Scientist: How does an antibody grip a patch of strands and loops where arginines and acidic side chains lie among hydrophobic ones? That is the problem posed by this site on a CopC domain-containing protein from Caulobacterales.

The target sequence, possibly a single domain, is: MPIKIKTQRTGRAVLMSVGLLCASFAMAQAHTMERAVSIASNAVLQTAPETFTVSYVHPARFGSVQLRTATGETVPIRYQPPANATTTFTIPLPKLAPDSYRLTWRVIAEDGHVMTGNVTFTIARR

The starting antibody Fv is: VH: QVQLVQSGAELKKPGSSVKVSCKASGYTFTSSSINWVKQAPGQGLEWIGRIEPYNGNTHYNQDFKDKATLTVDKSTNTAYMELSSLRSEDTAVYYCARISYGDFVDWGQGTLVTVSS VL: DIQMTQSPSTLSASVGDRVTITCKASENIGLFLSWYQQKPGKAPKLLIYGASSLQTGVPSRFSGSGSGTDFTLTISSLQPDDFATYYCGQAFNESLTFGQGTKVEVK

This is the structural model for those sequences.
Amino acid sequence: MPIKIKTQRTGRAVLMSVGLLCASFAMAQAHTMERAVSIASNAVLQTAPETFTVSYVHPARFGSVQLRTATGETVPIRYQPPANATTTFTIPLPKLAPDSYRLTWRVIAEDGHVMTGNVTFTIARR
Amino acid sequence: QVQLVQSGAELKKPGSSVKVSCKASGYTFTSSSINWVKQAPGQGLEWIGRIEPYNGNTHYNQDFKDKATLTVDKSTNTAYMELSSLRSEDTAVYYCARISYGDFVDWGQGTLVTVSS
Amino acid sequence: DIQMTQSPSTLSASVGDRVTITCKASENIGLFLSWYQQKPGKAPKLLIYGASSLQTGVPSRFSGSGSGTDFTLTISSLQPDDFATYYCGQAFNESLTFGQGTKVEVK
Repeated sequence: MPIKIKTQRTGRAVLMSVGLLCASFAMAQAHTMERAVSIASNAVLQTAPETFTVSYVHPARFGSVQLRTATGETVPIRYQPPANATTTFTIPLPKLAPDSYRLTWRVIAEDGHVMTGNVTFTIARR
Repeated sequence: QVQLVQSGAELKKPGSSVKVSCKASGYTFTSSSINWVKQAPGQGLEWIGRIEPYNGNTHYNQDFKDKATLTVDKSTNTAYMELSSLRSEDTAVYYCARISYGDFVDWGQGTLVTVSS
Repeated sequence: DIQMTQSPSTLSASVGDRVTITCKASENIGLFLSWYQQKPGKAPKLLIYGASSLQTGVPSRFSGSGSGTDFTLTISSLQPDDFATYYCGQAFNESLTFGQGTKVEVK
């Protein structure tokens, strides 16, 4: 029983503190972590993606999307979103040159809350 | 059928307060926020604020944060708006409305509040 | 706050006319734009949501277009029931705002 008392307790106490913090953040972050994206933020991609997909646990209505380069230049997106609320949005992307990009989007939940998302990603040079 | 039924017209003196009710039926009261809108005589629509019945949280138009107080009673599915320190410019029709995905999809019939000395 | 500016403020029209009302937002609001109709003594009624989608029960002569900052409500052939005041409204952020209204009246 002595090995349970030593250094493992310090590690377990840290894990318990992180666990309690995660539980608190889980309640606060439940709404933000209830989405999934097809391009992870800070991803480095070897080929330019043709689409970006974002999914939510609950239906939302699409509002806006904007794509910018590293220097802040707006890259036009042509997207016809669903008219009715849905859980998944597949946004077509233009042909992207090697660069770093920031994609920002907004959707609105049934109760009227606007939810903003963003990802940054890089298309690698050959 | 969604209905928002508001309390009747009020005639008030300057400096007094008024509490307008909005009784909701035909939907799950806690699933949508209730919004309040002012329309002064011959004027357009002005958003006052909203209340989320689920948690009681409120969001106010800056111009109304010292004028209006929004509350709900979940046991009676009723939203309330109280206007304090009434002045003649508070004379208006006040609407409650249900929001769905950012749209005011259902409106009460309106409550005329008249403030005269 | 996002300012919503409608044009014109008043429009005189006859039955059968094509009516066009514009709404301009002070900043890009994407598709977070709705159109409402209000008749005297009545509450407003939702016509168009998401800039261009027709609310259930609204006649097909009504249509909406636009995105970003510039939006248009069109009545393809004005009917007697369409003499009313029209408002645009935005829900892009926590502070909802309406246009000042456009009164469509008998010429």

Colleague: It has to cover the nonpolar surface while giving partners to the charges and backbone groups it buries. All the structures and binding effects here come from computation, and none from experiment. Numbering runs sequentially along each chain, without an antibody numbering scheme.

Scientist: What does heavy p.Arg50Tyr, in CDR-H2, do?

Colleague: It is predicted to impair binding. Heavy Arg50 only grazes target His113, and tyrosine finds no lasting contact. So small a change explains little, though the positive charge may matter indirectly. The starting design remains the running best.

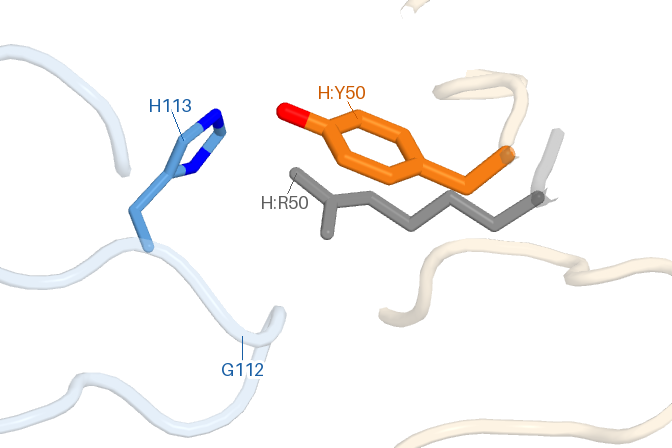
Heavy p.Arg50Tyr is shown near target Gly112 and His113, with the old side chain gray, the new one orange and target residues blue. Throughout, dashed lines are the polar contacts of just the one model drawn; only those that persist from model to model count as bonds in the text.

Scientist: And light p.Leu31Asn, in CDR-L1?

Colleague: That variant ranks far lower and is dropped. Light Leu31 rests against target Pro81, and its backbone hydrogen-bonds to the backbone of target Gly63. With asparagine, the complex has no reliable predicted arrangement. A polar amide is probably a poor substitute for leucine against a proline ring.

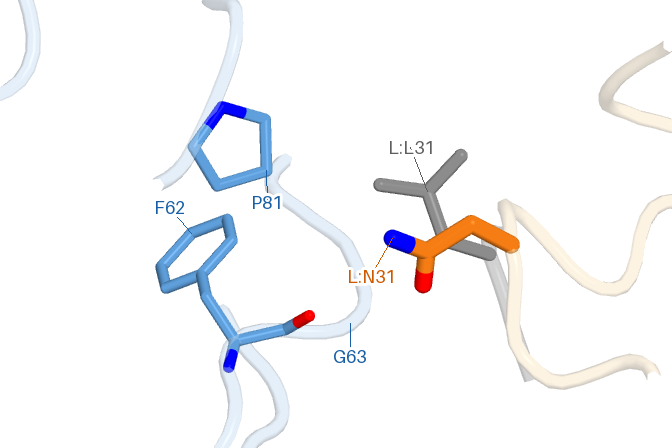
Light p.Leu31Asn is shown with target Phe62, Gly63 and Pro81.

Scientist: What about heavy p.Ser31Lys in CDR-H1, together with light p.Phe92Trp in CDR-L3?

Colleague: The pair is predicted to improve binding and becomes the running best. Light Phe92 lies against target Arg106. Tryptophan keeps that contact, reaches target Ser64 and adds a backbone hydrogen bond with Arg106. Heavy residue 31 only brushes target Asp111 either way, while heavy Glu52 loses its hydrogen bond and packing with target His113. The larger ring is a plausible source of the gain, but neither mutation is tested alone.

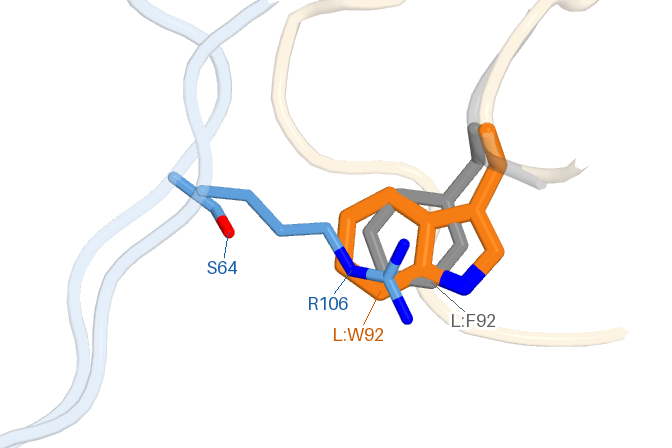
Light p.Phe92Trp is shown with target Ser64 and Arg106.

Scientist: Suppose light p.Phe32Asp in CDR-L1 is combined with light p.Tyr49Phe in the framework.

Colleague: This is expected to hurt badly, so neither is kept. Light Phe32 sits against target Gly63, Arg106, Val107 and Ile108. Light Tyr49 leans on target Arg61 and, in the starting design, hydrogen-bonds to target Asn84. The variant cannot be placed on the target with confidence. Putting a carboxylate on a largely nonpolar patch looks costly, though the missing tyrosine hydroxyl may contribute.

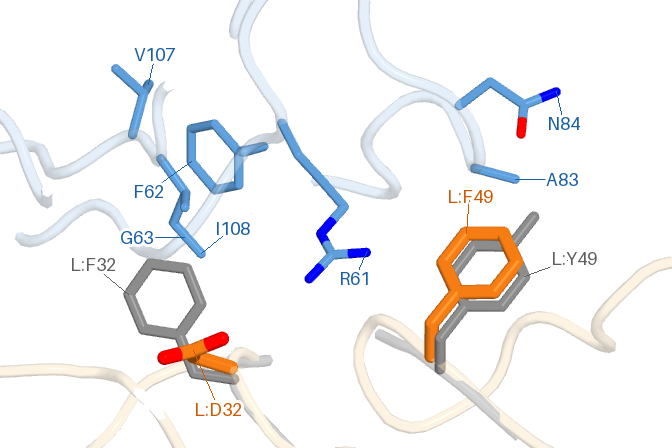
Light p.Phe32Asp and p.Tyr49Phe are shown with target residues including Arg61, Gly63, Asn84, Val107 and Ile108.

Scientist: How does heavy p.Lys31Thr fare?

Colleague: It is predicted to be harmless but no help, so lysine stays. Both residues make only glancing contact with target Asp111. This edge position seems not to need a charge, which fits the idea that light Trp92 supplies the earlier gain.

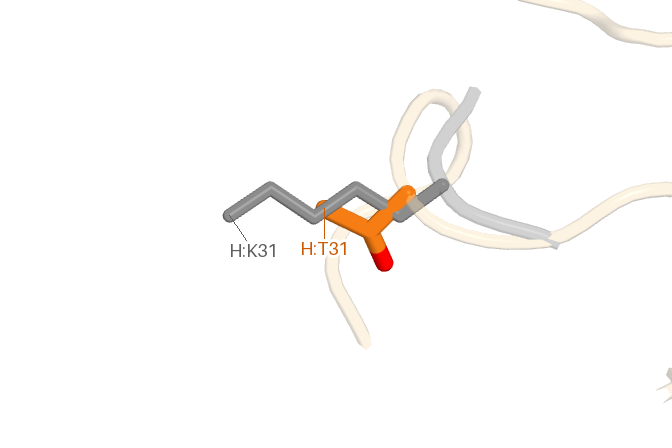
Heavy p.Lys31Thr is shown, with no target residue near enough to be drawn.

Scientist: And light p.Leu31Arg?

Colleague: It is predicted to diminish binding sharply and is discarded. Arginine still lies against target Pro81, but the backbone hydrogen bond with target Gly63 disappears. Heavy Tyr101 gains a hydrogen bond to the backbone of target Pro59, evidently without compensating. I infer that the side chain here helps position its own backbone, and a long, charged one does that poorly.

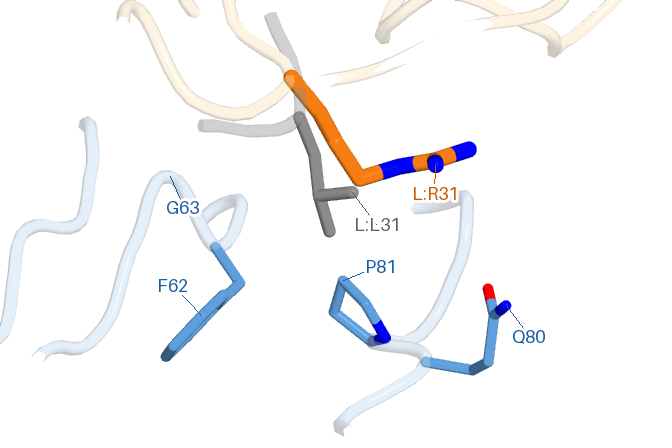
Light p.Leu31Arg is shown with target Phe62, Gly63, Gln80 and Pro81.

Scientist: What happens with heavy p.Tyr101Thr in CDR-H3 plus light p.Leu31Glu?

Colleague: The variant ranks much lower, leaving the running best unchanged. Heavy Tyr101 nestles among target Ala60, Arg61, Ala85, Ile108, Ala109 and Glu110, and its backbone pairs with that of Glu110. No dependable binding geometry emerges after the mutations. Threonine is probably too small to span that surface, and glutamate puts a charge where light Leu31 meets target Pro81. Either could be responsible.

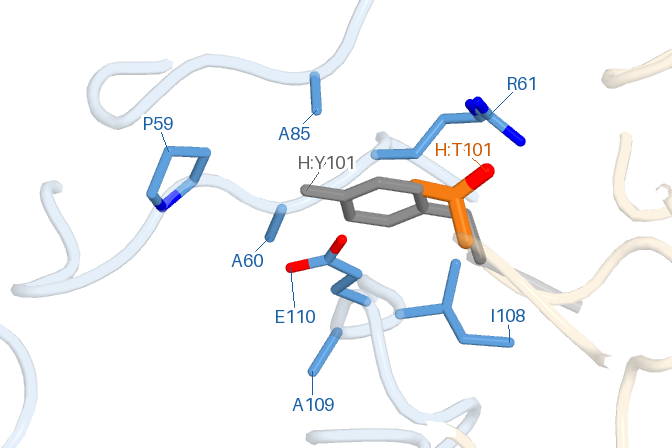
Heavy p.Tyr101Thr is overlaid on the earlier design's pose, with target residues including Ala60, Arg61, Ile108 and Glu110.

Scientist: What does light p.Phe32Tyr do?

Colleague: It is predicted to be harmful, so phenylalanine stays. Tyrosine remains against target Gly63 and Arg106 and hydrogen-bonds to the backbone of Arg106 and Val107, but it loses the packing with Val107 and Ile108. Heavy Tyr101 again bonds to the target Pro59 backbone. Apparently the new hydrogen bonds do not repay the lost hydrophobic fit.

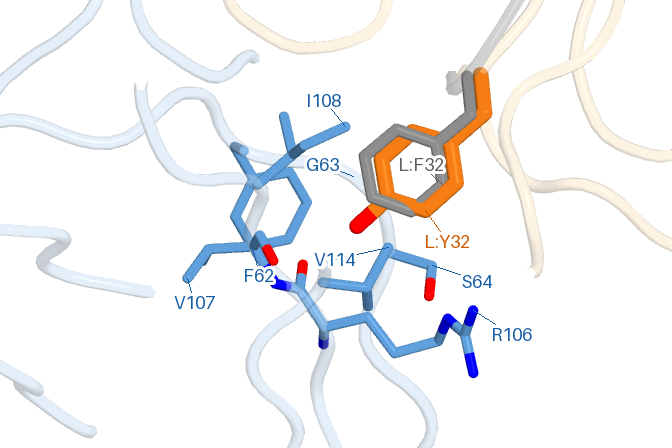
Light p.Phe32Tyr is shown with target residues including Gly63, Arg106, Val107 and Ile108.

Scientist: Consider heavy p.Gly102Ser in CDR-H3 with light p.Leu31Ile.

Colleague: Together they are predicted to impair binding severely, and both are left behind. Heavy Gly102 just skims target Ile108 and Gly112, while light Leu31 holds target Gly63 and Pro81. The variant's placement is too uncertain to read contacts from. Serine may crowd the loop or restrict its backbone, and isoleucine's branch near the backbone may disturb the bond to Gly63. The effects cannot be separated.

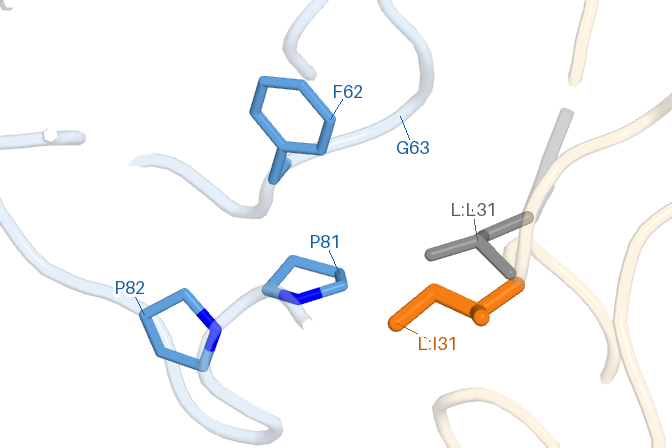
Light p.Leu31Ile is shown with target Phe62, Gly63, Pro81 and Pro82.

Scientist: And heavy p.Glu52Arg, in CDR-H2?

Colleague: This one is predicted to boost binding, and it is carried forward. In the running best, heavy Glu52 has no persistent contact with the target. Arginine forms a salt bridge with target Asp111, so the likely benefit is replacing an idle negative charge with a complementary positive one.

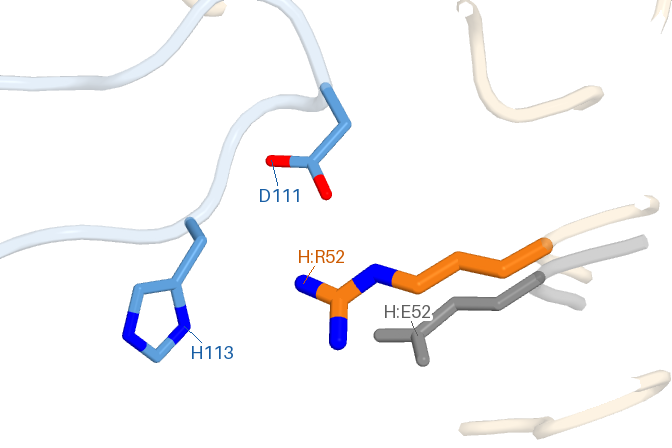
Heavy p.Glu52Arg is shown with target Asp111 and His113.

Scientist: How about light p.Phe32Thr with light p.Glu94Gln in CDR-L3?

Colleague: That combination ranks lower and is set aside. Threonine keeps target Gly63 and Ile108 but no longer reaches Arg106 or Val107. Glutamine loses the faint contact that light Glu94 has with target His113. Heavy Tyr101 also comes away from Ile108, and light Leu31 from Gly63. The phenyl ring may support its neighbours' packing, though both mutations could play a part.

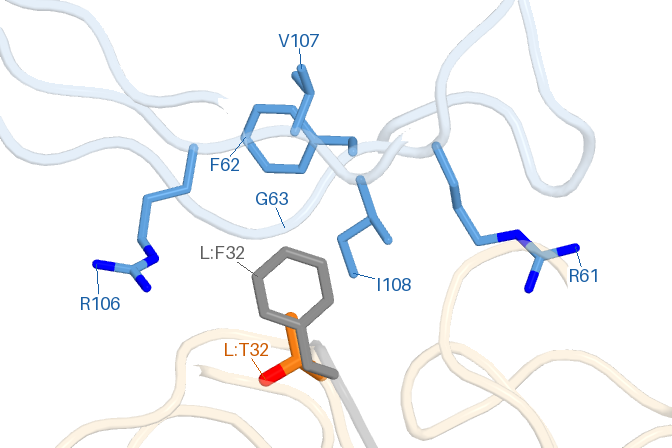
Light p.Phe32Thr is shown with target residues including Gly63, Arg106, Val107 and Ile108.

Scientist: What of heavy p.Tyr101Ala with light p.Trp92Asp?

Colleague: They are expected to hurt a great deal, and the running best stands. Alanine removes the ring that spans target Ala60, Arg61 and Ile108, and aspartate removes the one covering target Ser64 and Arg106. Aspartate could in principle pair with that arginine, but no trustworthy complex is predicted. Losing both aromatic surfaces probably outweighs any such attraction.

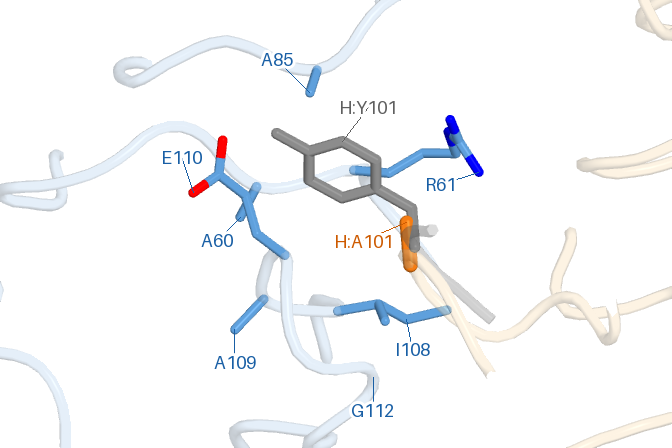
Heavy p.Tyr101Ala is shown with target residues including Ala60, Arg61, Ala85, Ile108 and Glu110.

Scientist: And heavy p.Ile99Gly in CDR-H3 with light p.Ala91Tyr in CDR-L3?

Colleague: These are predicted to be helpful, giving a new running best. Light Ala91 hardly reaches target Ile108 and Val114, whereas tyrosine packs against Ile108. Heavy Ile99 grazes target Glu110 and Asp111, and glycine grazes only Glu110. Meanwhile heavy Arg52 settles against Asp111 and gains hydrogen bonds to the backbone of Asp111 and Gly112. Glycine may make room as tyrosine fills a gap, but the credit belongs to the pair.

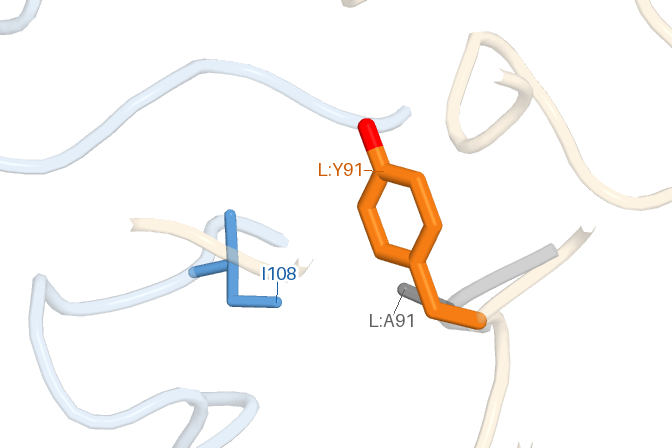
Light p.Ala91Tyr is shown with target Ile108.

Scientist: What does heavy p.Tyr101Ala do alongside light p.Phe32Glu?

Colleague: The variant ranks far lower and is not kept. Heavy Tyr101 holds its usual broad patch, and light Phe32 now touches target Val114 as well as Gly63, Arg106, Val107 and Ile108. With both replaced, the binding arrangement becomes uncertain. Target Ile108 would lose both rings and gain a charged neighbour, which plausibly explains the drop.

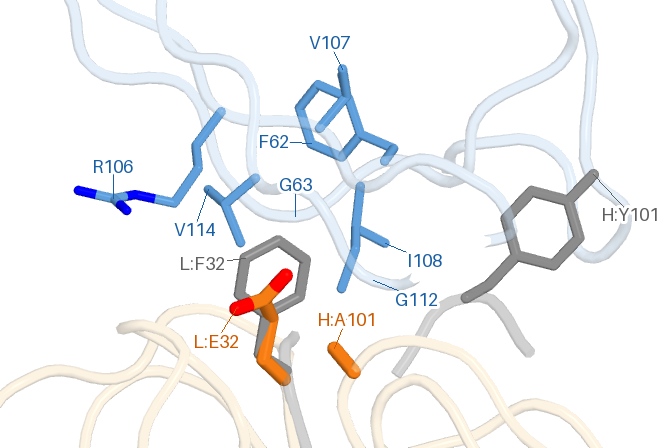
Light p.Phe32Glu and heavy p.Tyr101Ala are overlaid on the earlier design's pose, with target residues including Gly63, Arg106, Ile108 and Val114.

Scientist: Which design is best overall?

Colleague: The one carrying heavy p.Ser31Lys, p.Glu52Arg and p.Ile99Gly with light p.Ala91Tyr and p.Phe92Trp. It ranks far higher than the start, and its interface is predicted with confidence.

Its sequence is: VH: QVQLVQSGAELKKPGSSVKVSCKASGYTFTKSSINWVKQAPGQGLEWIGRIRPYNGNTHYNQDFKDKATLTVDKSTNTAYMELSSLRSEDTAVYYCARGSYGDFVDWGQGTLVTVSS VL: DIQMTQSPSTLSASVGDRVTITCKASENIGLFLSWYQQKPGKAPKLLIYGASSLQTGVPSRFSGSGSGTDFTLTISSLQPDDFATYYCGQYWNESLTFGQGTKVEVK

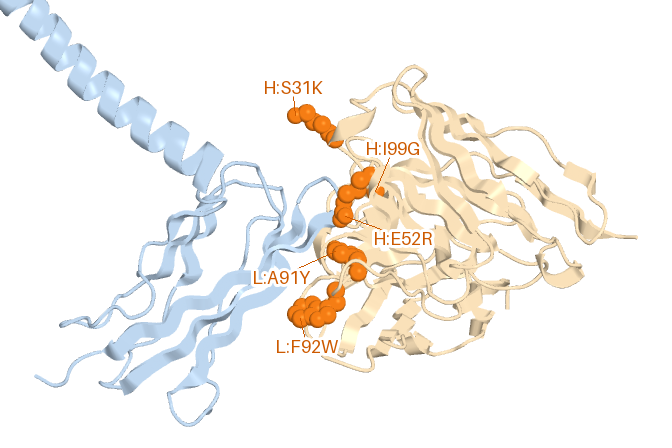
The whole final complex is shown with the target pale blue, the binder pale orange and the side chains that differ from the start as orange spheres.

Scientist: So what does this target want from a binder?

Colleague: The predictions favor aromatic rings around target Ile108, supplied by heavy Tyr101, light Phe32 and light Tyr91, with light Trp92 against target Arg106. They favor leucine at light 31, resting on target Pro81 while its backbone pairs with Gly63. Around that core, charges are matched, with heavy Arg52 on target Asp111 and heavy Asp103 on target Arg61. Heavy Tyr54 and light Asn93 and Glu94 add hydrogen bonds to target Asp111, Arg106 and His113, respectively.

They disfavor polar or charged side chains at light 31, a hydroxyl on the ring at light 32, and tyrosine in place of heavy Arg50. Small or acidic replacements for heavy Tyr101, light Phe32 and light Trp92 also look best avoided, although that evidence comes from paired mutations.